# Minibinder mutations against a charged, helical face of a DUF2203 domain-containing protein

The target is a DUF2203 domain-containing protein from Planctomycetales; the sequence used here may be one domain of it. The site poses a mixed chemical problem. Nonpolar side chains lie along its helices, but acidic and basic residues surround them, so a binder has to bury greasy surface while also answering charge. The binder is a 76-residue minibinder that meets the site with two helices and the loop that follows the first.

All structures and outcomes here are computed: they come from a model's score of the interface, and nothing has been measured in the laboratory.

Target sequence: MNATVPTPETSKRFFTPEEANKTLPLVRAIVGDIVSLYGEIRERRDRLADLTDRNSSHASEDDPYREEVEVMEASIYNDIERLQEFVSELTQLGIDLKDPEVGLIDFPGVSDGREVCLCWKLGEDSVDAWHEVDAGFAERQPLSALGETAEDL

Starting binder sequence: QKEDEKEERKALFRKAMIILYRLFLLFGDDDDDDDDDGKEESDEFFELLVELVEKRDSEDAEDLLEKLVKLAKKLQ

The two are predicted to dock like this:
């Protein structure tokens, strides 16, 4: 990986904190849909596993659960496709999904001429935290430090 | 059937919302102070975008989308 030679076509759009915060009306809706659908997919997969375990002792010539399993499998496949579409919407906006379970995202940002991540999680009122590119949520810092970078230069 | 057609329509609306928001991020982030008229139109566009997101599942969404497309054409 050669960080000193940027790829010209890359999907990297860099955000200021102000730009990131202006996306939140749409991003909150997309991420909310992602978290909700991801949770439903997991619950349905768990229920499907229970149904197939309970049905394993049935010879399935006239299995009463066969139709229910097939409907649930079709629903799960459809919802996975929808989930992929929602994730693609974030990518089209230049935003990285980090955790679909809790709705964690990163906006590519810049501080002191280097790339950083502006971090946001579903339920937070604003984009008000950041971390280094090779760090994660646990290493988030307040944006007030990032804003001071521009003053210090 | 009808539910499938509604879901396809919602998917198309989401694509349009994404496109319009990308346009806003490219053009509506004009911080020049030399043109107050541009600020007013950009603010209206953003407010309509927020409203479209909030009402995306309602019958009002198509009218909002149409207004946004017309306003986007004026901003070009």
């Amino acid at each position: 990986m050669n960080a000193t030679v940027p790829t010209p076509e890359t999907s990297k759009r860099f955000f200021t904190p102000e730009e990131a915060n202006k996306t939140l009306p749409l991003v909150r809706a997309i991420v909310g849909d992602i978290v909700s659908l991801y949770g439903e997919i997991r619950e349905r997969r768990d229920r499907l596993a229970d149904l197939t375990d309970r049905n394993s002792s049935h010879a399935s010539e006239d299995d009463p659960y066969r139709e229910e399993v097939e409907v649930m499998e079709a629903s799960i496949y459809n919802d996975i496709e929808r989930l992929q579409e929602f994730v693609s919407e974030l990518t089209q906006l230049g935003i990285d999904l980090k955790d679909p379970e809790v709705g964690l995202i990163d906006f590519p940002g810049v501080s002191d001429g280097r790339e950083v991540c502006l971090c946001w999680k579903l339920g937070e009122d604003s984009v008000d935290a950041w971390h280094e590119v090779d760090a994660g949520f646990a290493e988030r810092q307040p944006l007030s430090a990032l804003g001071e970078t521009a003053e210090d230069l | 059937q009808k539910e499938d057609e509604k879901e396809e329509r919602k998917a198309l609306f989401r694509k349009a919302m994404i496109i319009l928001y990308r346009l806003f991020l490219l053009f509506g982030d004009d911080d020049d102070d030399d043109d107050d008229d541009g600020k007013e139109e950009s603010d209206e566009f953003f407010e309509l975008l927020v409203e479209l997101v909030e009402k995306r599942d309602s019958e009002d969404a198509e009218d909002l989308l149409e207004k946004l497309v017309k306003l986007a054409k004026k901003l070009q």

In the starting model, helix 1 of the binder does most of the work. Arg14 forms salt bridges with target Asp33 and Glu89, Ile18 packs among target Leu26, Glu89, Gln92 and Leu93, and Tyr21 and Arg22 hydrogen-bond to the target's backbone. Phe24 and Leu25 cover target Lys22 and Thr23. From helix 2, Phe46, Val50 and Val53 pack on target Lys22, Pro25 and Leu26. In the loop, Asp29 sits close to target Glu19, which has the same charge.

Each trial changes the parent sequence, meaning the best design at that point. A mutation is carried forward only when its predicted result beats the parent's.

## Trial 1: Arg22Tyr/Val50Tyr

This double mutation brings a large predicted loss, and the parent sequence stays as it was. In the parent, the Arg22 side chain hydrogen-bonds to the backbone of target Gln92 and packs on that residue, while Val50 packs on target Pro25 from helix 2. With two tyrosines in place, the model settles on no trustworthy pose, so there are no new contacts to read. Tyrosine is bulkier than valine and lacks arginine's charge, but the pair was tested together and the loss cannot be assigned to either position.

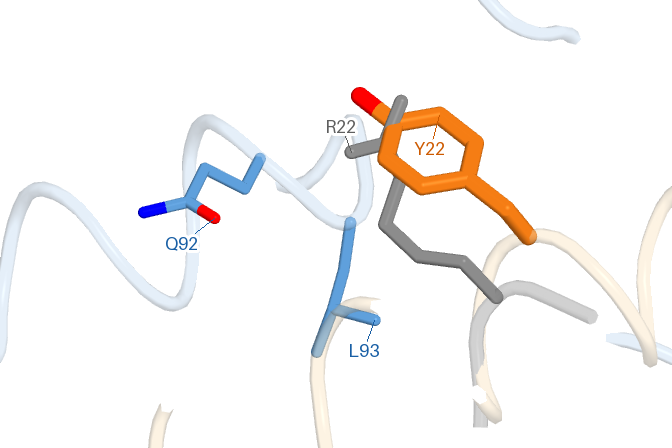
Arg22Tyr laid onto the earlier design's pose, with the old side chain in gray, the new one in orange and target residues Gln92 and Leu93 in blue. Only one of the repeated predictions is pictured each time, with dashes for its possible hydrogen bonds; some don't hold up in repeat predictions, and the text doesn't count them.

## Trial 2: Ile18Met

Ile18Met is a far poorer predicted binder than the parent sequence and is not kept. Ile18 lies in the middle of helix 1, packed against target Leu26, Glu89, Gln92 and Leu93. Methionine is also nonpolar, so greasiness alone does not seem to satisfy this spot; its longer, more flexible chain may fit less well. The mutant's placement is too uncertain to show which contacts survive.

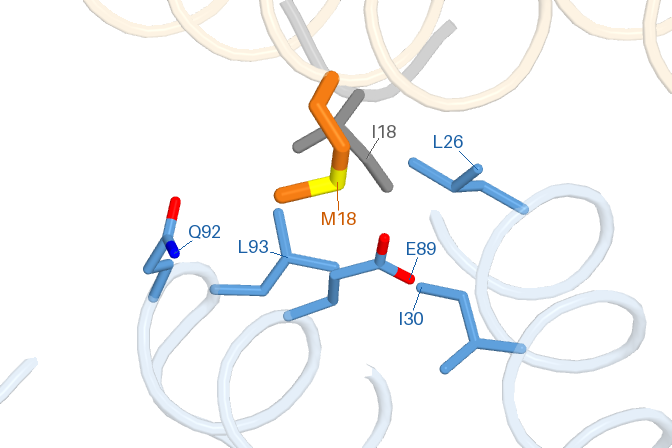
Ile18Met beside target residues Leu26, Ile30, Glu89, Gln92 and Leu93.

## Trial 3: Phe24His

The prediction falls a long way with Phe24His, leaving the parent unchanged. Phe24, near the end of helix 1, packs on target Lys22. Histidine keeps an aromatic ring, but a smaller and more polar one, which probably makes it a weaker cover for the lysine's long side chain. No reliable pose emerges for the mutant.

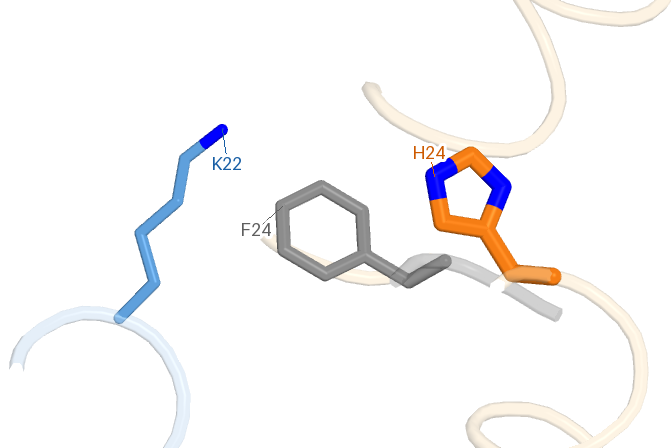
Phe24His beside target residue Lys22.

## Trial 4: Arg22Phe

Here a single mutation, Arg22Phe, produces a large predicted loss, and arginine remains in the parent. The parent's Arg22 both packs on target Gln92 and hydrogen-bonds to its backbone. Phenylalanine can pack, but its side chain cannot hydrogen-bond, which likely leaves that backbone unsatisfied. The model gives no dependable view of the new interface.

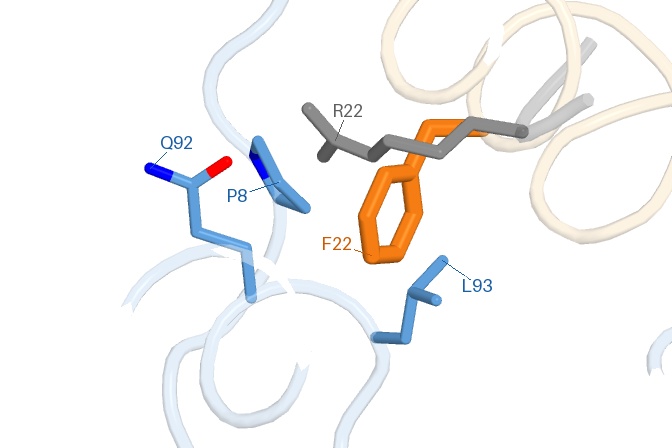
Arg22Phe beside target residues Pro8, Gln92 and Leu93.

## Trial 5: Ile18Leu/Asp29Trp

The pair is a poorer predicted binder, by a plain margin rather than a large one, and is set aside. This time the contacts can be read. Leu18 still packs on target Glu89 and Leu93 but no longer on Leu26 or Gln92. In the loop, Trp29 removes the like charge near target Glu19 and packs on target Lys22 instead, while the binder's unchanged Phe24 loses its own packing on that lysine. The new contact may therefore come partly at the expense of an old one, though the trial does not separate the two mutations.

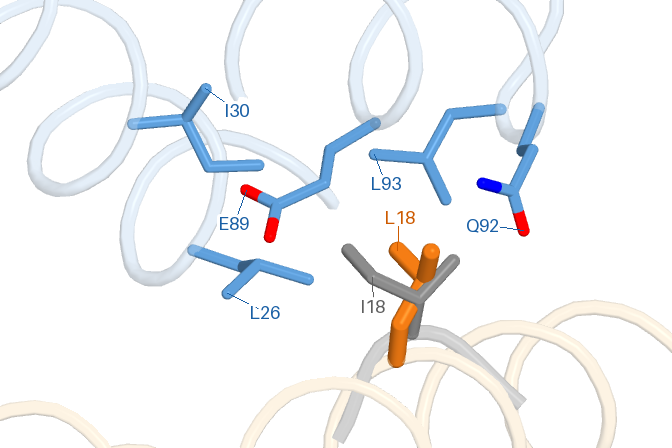
Ile18Leu beside target residues Leu26, Ile30, Glu89, Gln92 and Leu93.

## Trial 6: Arg22Ser

Arg22Ser costs a great deal in the prediction, and the parent sequence keeps its arginine. Serine can hydrogen-bond, but it is far shorter than arginine and uncharged. It probably cannot replace both the packing on target Gln92 and the reach to that residue's backbone. The mutant's pose is not trustworthy enough to check this directly.

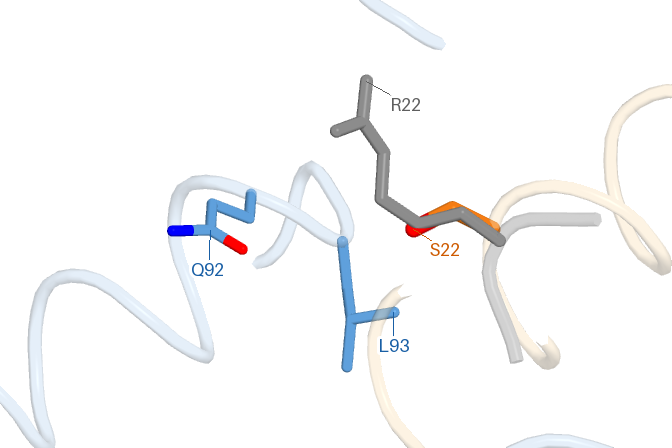
Arg22Ser beside target residues Gln92 and Leu93.

## Trial 7: Arg14Leu/Val53Tyr

A large predicted loss follows this double mutation, so neither change is carried forward. Arg14, on helix 1, forms salt bridges with target Asp33 and Glu89 and packs on Phe86 and Glu89. Val53, on helix 2, packs on target Leu26. Leucine has no charge to offer the two acids, a likely source of trouble, but Val53Tyr could also contribute. With no settled pose, the two effects stay entangled.

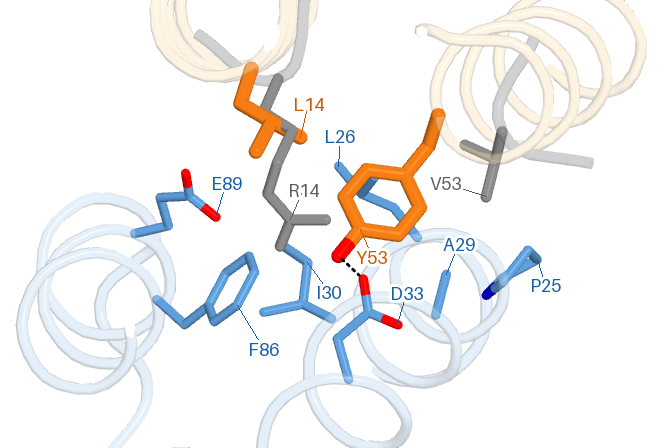
Val53Tyr and Arg14Leu beside target residues Pro25, Leu26, Ala29, Ile30, Asp33, Phe86 and Glu89.

## Trial 8: Phe24Leu

Phe24Leu is a poorer predicted binder, though the drop is not one of the large ones. The parent retains Phe24 and its packing on target Lys22. Leucine is nonpolar but smaller and without a ring, so it may cover the lysine less fully. Its contacts cannot be confirmed, because the modelled placement is uncertain.

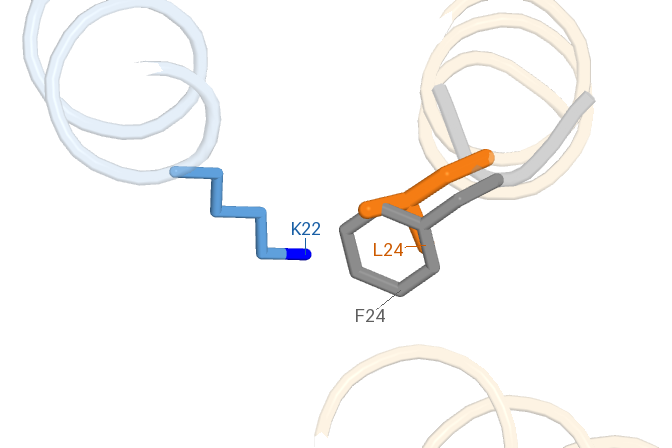
Phe24Leu beside target residue Lys22.

## Trial 9: Phe24Thr

With Phe24Thr the predicted loss is large, and the parent does not change. Threonine is small and partly polar where phenylalanine is broad and greasy. It likely leaves target Lys22 without much of its packing partner, although the model offers no firm pose in which to see the gap.

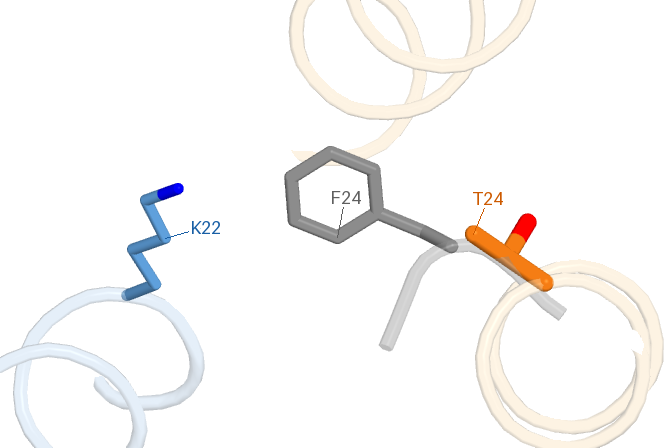
Phe24Thr beside target residue Lys22.

## Trial 10: Leu25Met

Leu25Met is a much poorer predicted binder and is dropped. Leu25, next to Phe24 on helix 1, packs on target Thr23. Methionine is similarly nonpolar, so the size of the loss is surprising; the known contacts do not explain it, and the mutant has no confident placement to add detail.

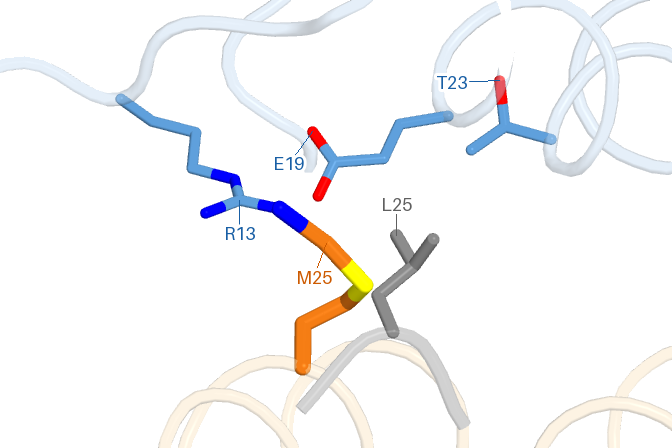
Leu25Met beside target residues Arg13, Glu19 and Thr23.

## Trial 11: Ala11Lys

Ala11Lys gives a predicted gain and joins the parent sequence. Ala11, early in helix 1, makes no steady contact with the target. The new Lys11 comes only marginally into touch with target Glu85. Opposite charges attract, which plausibly favors lysine here, but so slight a contact is thin evidence for the whole gain.

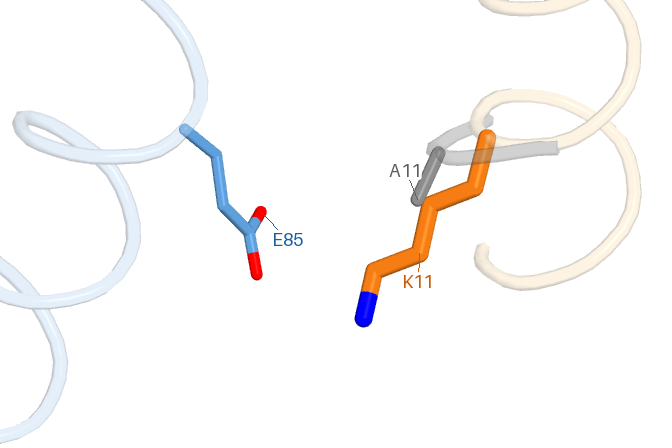
Ala11Lys beside target residue Glu85.

## Trial 12: Val53Ile/Arg56Phe

Made on the parent that now carries Lys11, this pair yields a large predicted loss and is not adopted. Val53 packs on target Leu26, and Arg56, in the loop after helix 2, has only a glancing contact with target Ala29. Isoleucine is just slightly larger than valine, whereas Arg56Phe swaps a charged side chain for a greasy ring. The trial cannot say which change matters more, and no clear pose is available.

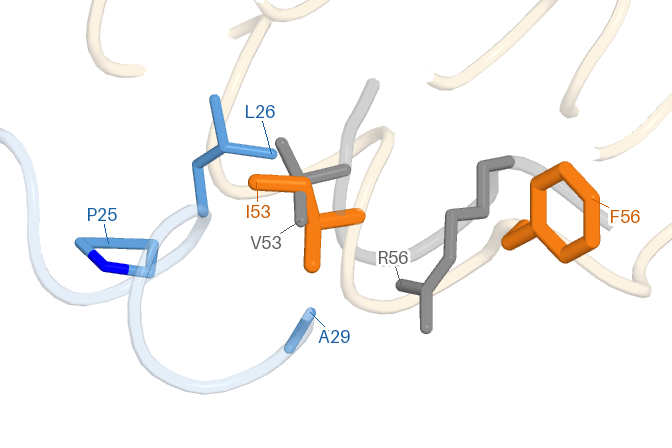
Val53Ile and Arg56Phe beside target residues Pro25, Leu26 and Ala29.

## Trial 13: Met17Gly/Tyr21Lys

This combination is a far poorer predicted binder, and the parent stands. Met17 makes a marginal contact with target Leu26. Tyr21, one turn further along helix 1, packs on target Thr23 and Leu26 and hydrogen-bonds to the backbone of Lys22. Lysine replaces the aromatic ring with a positive charge close to target Lys22, which is likely unfavorable. Glycine also removes a side chain and tends to loosen helices, so the blame remains shared.

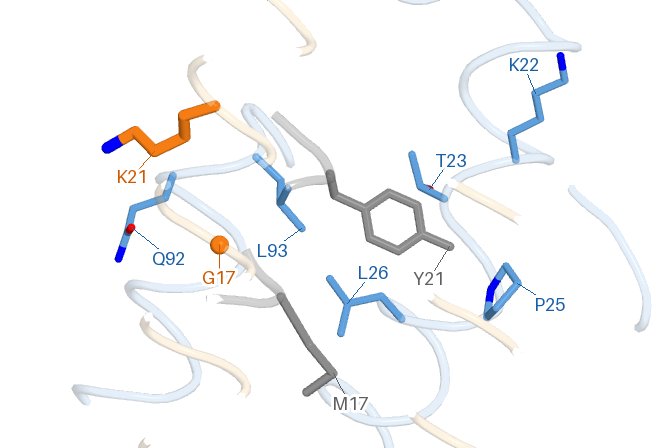
Tyr21Lys and Met17Gly laid onto the earlier design's pose, beside target residues Lys22, Thr23, Pro25, Leu26, Gln92 and Leu93.

## Trial 14: Tyr21Trp

Tyr21Trp is a better predicted binder, and Trp21 enters the parent sequence. It gives up the hydrogen bond to the backbone of target Lys22 and the packing on Thr23, but packs on target Pro25 and Leu26. Elsewhere, Arg14 gains packing on target Glu89, while Ile18 loses Gln92 and Leu93. Tryptophan's larger nonpolar surface may outweigh the lost hydrogen bond.

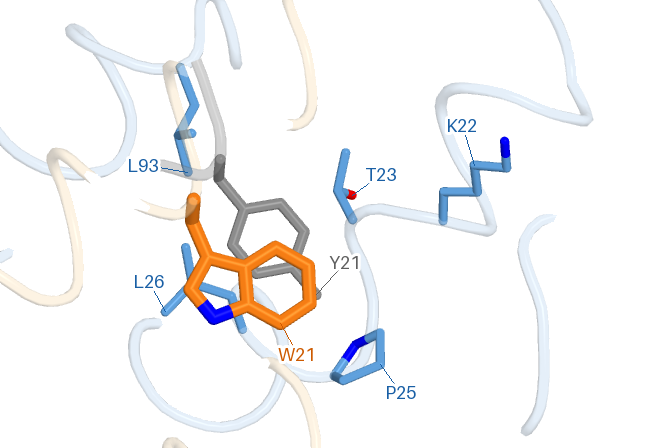
Tyr21Trp beside target residues Lys22, Thr23, Pro25, Leu26 and Leu93.

## Trial 15: Ser42Lys/Phe46Tyr

The two helix 2 mutations together bring a predicted gain, and both are carried forward. Residue 42 has no steady target contact either as serine or as lysine. Tyr46 keeps Phe46's packing on target Lys22 and adds a side-chain hydrogen bond to that residue's backbone, a plausible source of the improvement. Around them, Ile18 recovers its packing on target Gln92, Asp29 forms a salt bridge with target Arg13, and Trp21 loses Pro25. Since the pair was never split, a contribution from Lys42 remains possible.

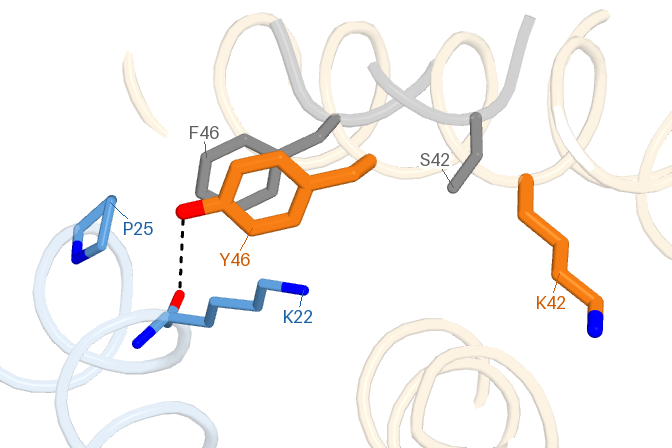
Phe46Tyr and Ser42Lys beside target residues Lys22 and Pro25.

## Trial 16: Met17Leu/Ile18Val

Met17Leu/Ile18Val is a poorer predicted binder, so the parent keeps Met17 and Ile18. Leu17 still packs on target Leu26. Val18 holds on to Glu89 and Gln92 and picks up Leu93, but loses Leu26, perhaps because valine is smaller than isoleucine. Trp21 even gains packing on target Thr23 and Pro25, so the contacts alone do not account for the loss.

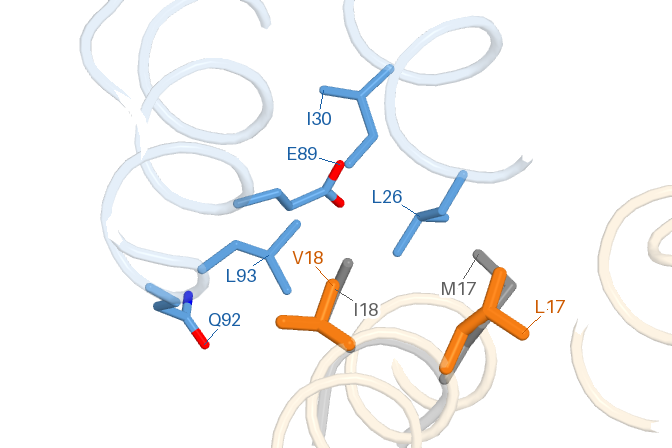
Ile18Val and Met17Leu beside target residues Leu26, Ile30, Glu89, Gln92 and Leu93.

## The resulting design

The overall best is the Trial 15 design, which carries Ala11Lys, Tyr21Trp, Ser42Lys and Phe46Tyr. It is a far better predicted binder than the starting design, and its modelled interface is confident. In this model Lys11 forms a full salt bridge with target Glu85, and Leu25 packs on target Phe15 as well as Thr23.

Final binder sequence: QKEDEKEERKKLFRKAMIILWRLFLLFGDDDDDDDDDGKEEKDEFYELLVELVEKRDSEDAEDLLEKLVKLAKKLQ

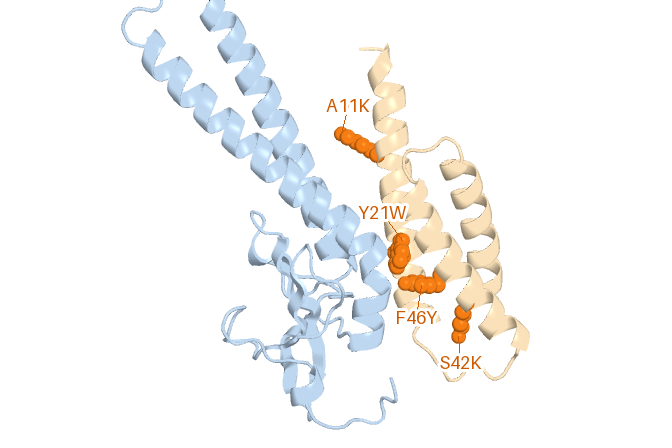
The whole final complex, with the target in pale blue, the binder in pale orange and the side chains that differ from the start as orange spheres.

## What this target wants from a binder

The predictions favor a helix 1 that alternates charge with nonpolar bulk. Near target Glu85, Asp33 and Glu89, positive side chains suit the site: Lys11 helps, and Arg14 is well placed, though its replacement was tested only alongside another mutation. Arg22 looks hard to replace, since phenylalanine and serine each fail alone and tyrosine fails in a pair. What it offers is length, charge and a hydrogen bond to the backbone of Gln92.

Position 18 favors isoleucine. Methionine is much worse alone, and leucine and valine do worse in pairs, so a similar greasy side chain is no safe substitute. Position 21 favors a large aromatic, with tryptophan ahead of tyrosine. Position 24 favors phenylalanine over histidine, leucine or threonine as a cover for Lys22, and position 25 favors leucine over methionine.

On helix 2, tyrosine at position 46 appears useful because it can both pack and hydrogen-bond at Lys22, although it arrived together with Lys42. Val50 and Val53 are best left as compact nonpolar residues until they are tested alone. In the loop, Asp29 has a mixed role, pairing with Arg13 while sitting near the like-charged Glu19.

What the predictions advise against is trimming the aromatic contacts, removing Arg22, or assuming that residues of similar greasiness are interchangeable in the core of helix 1.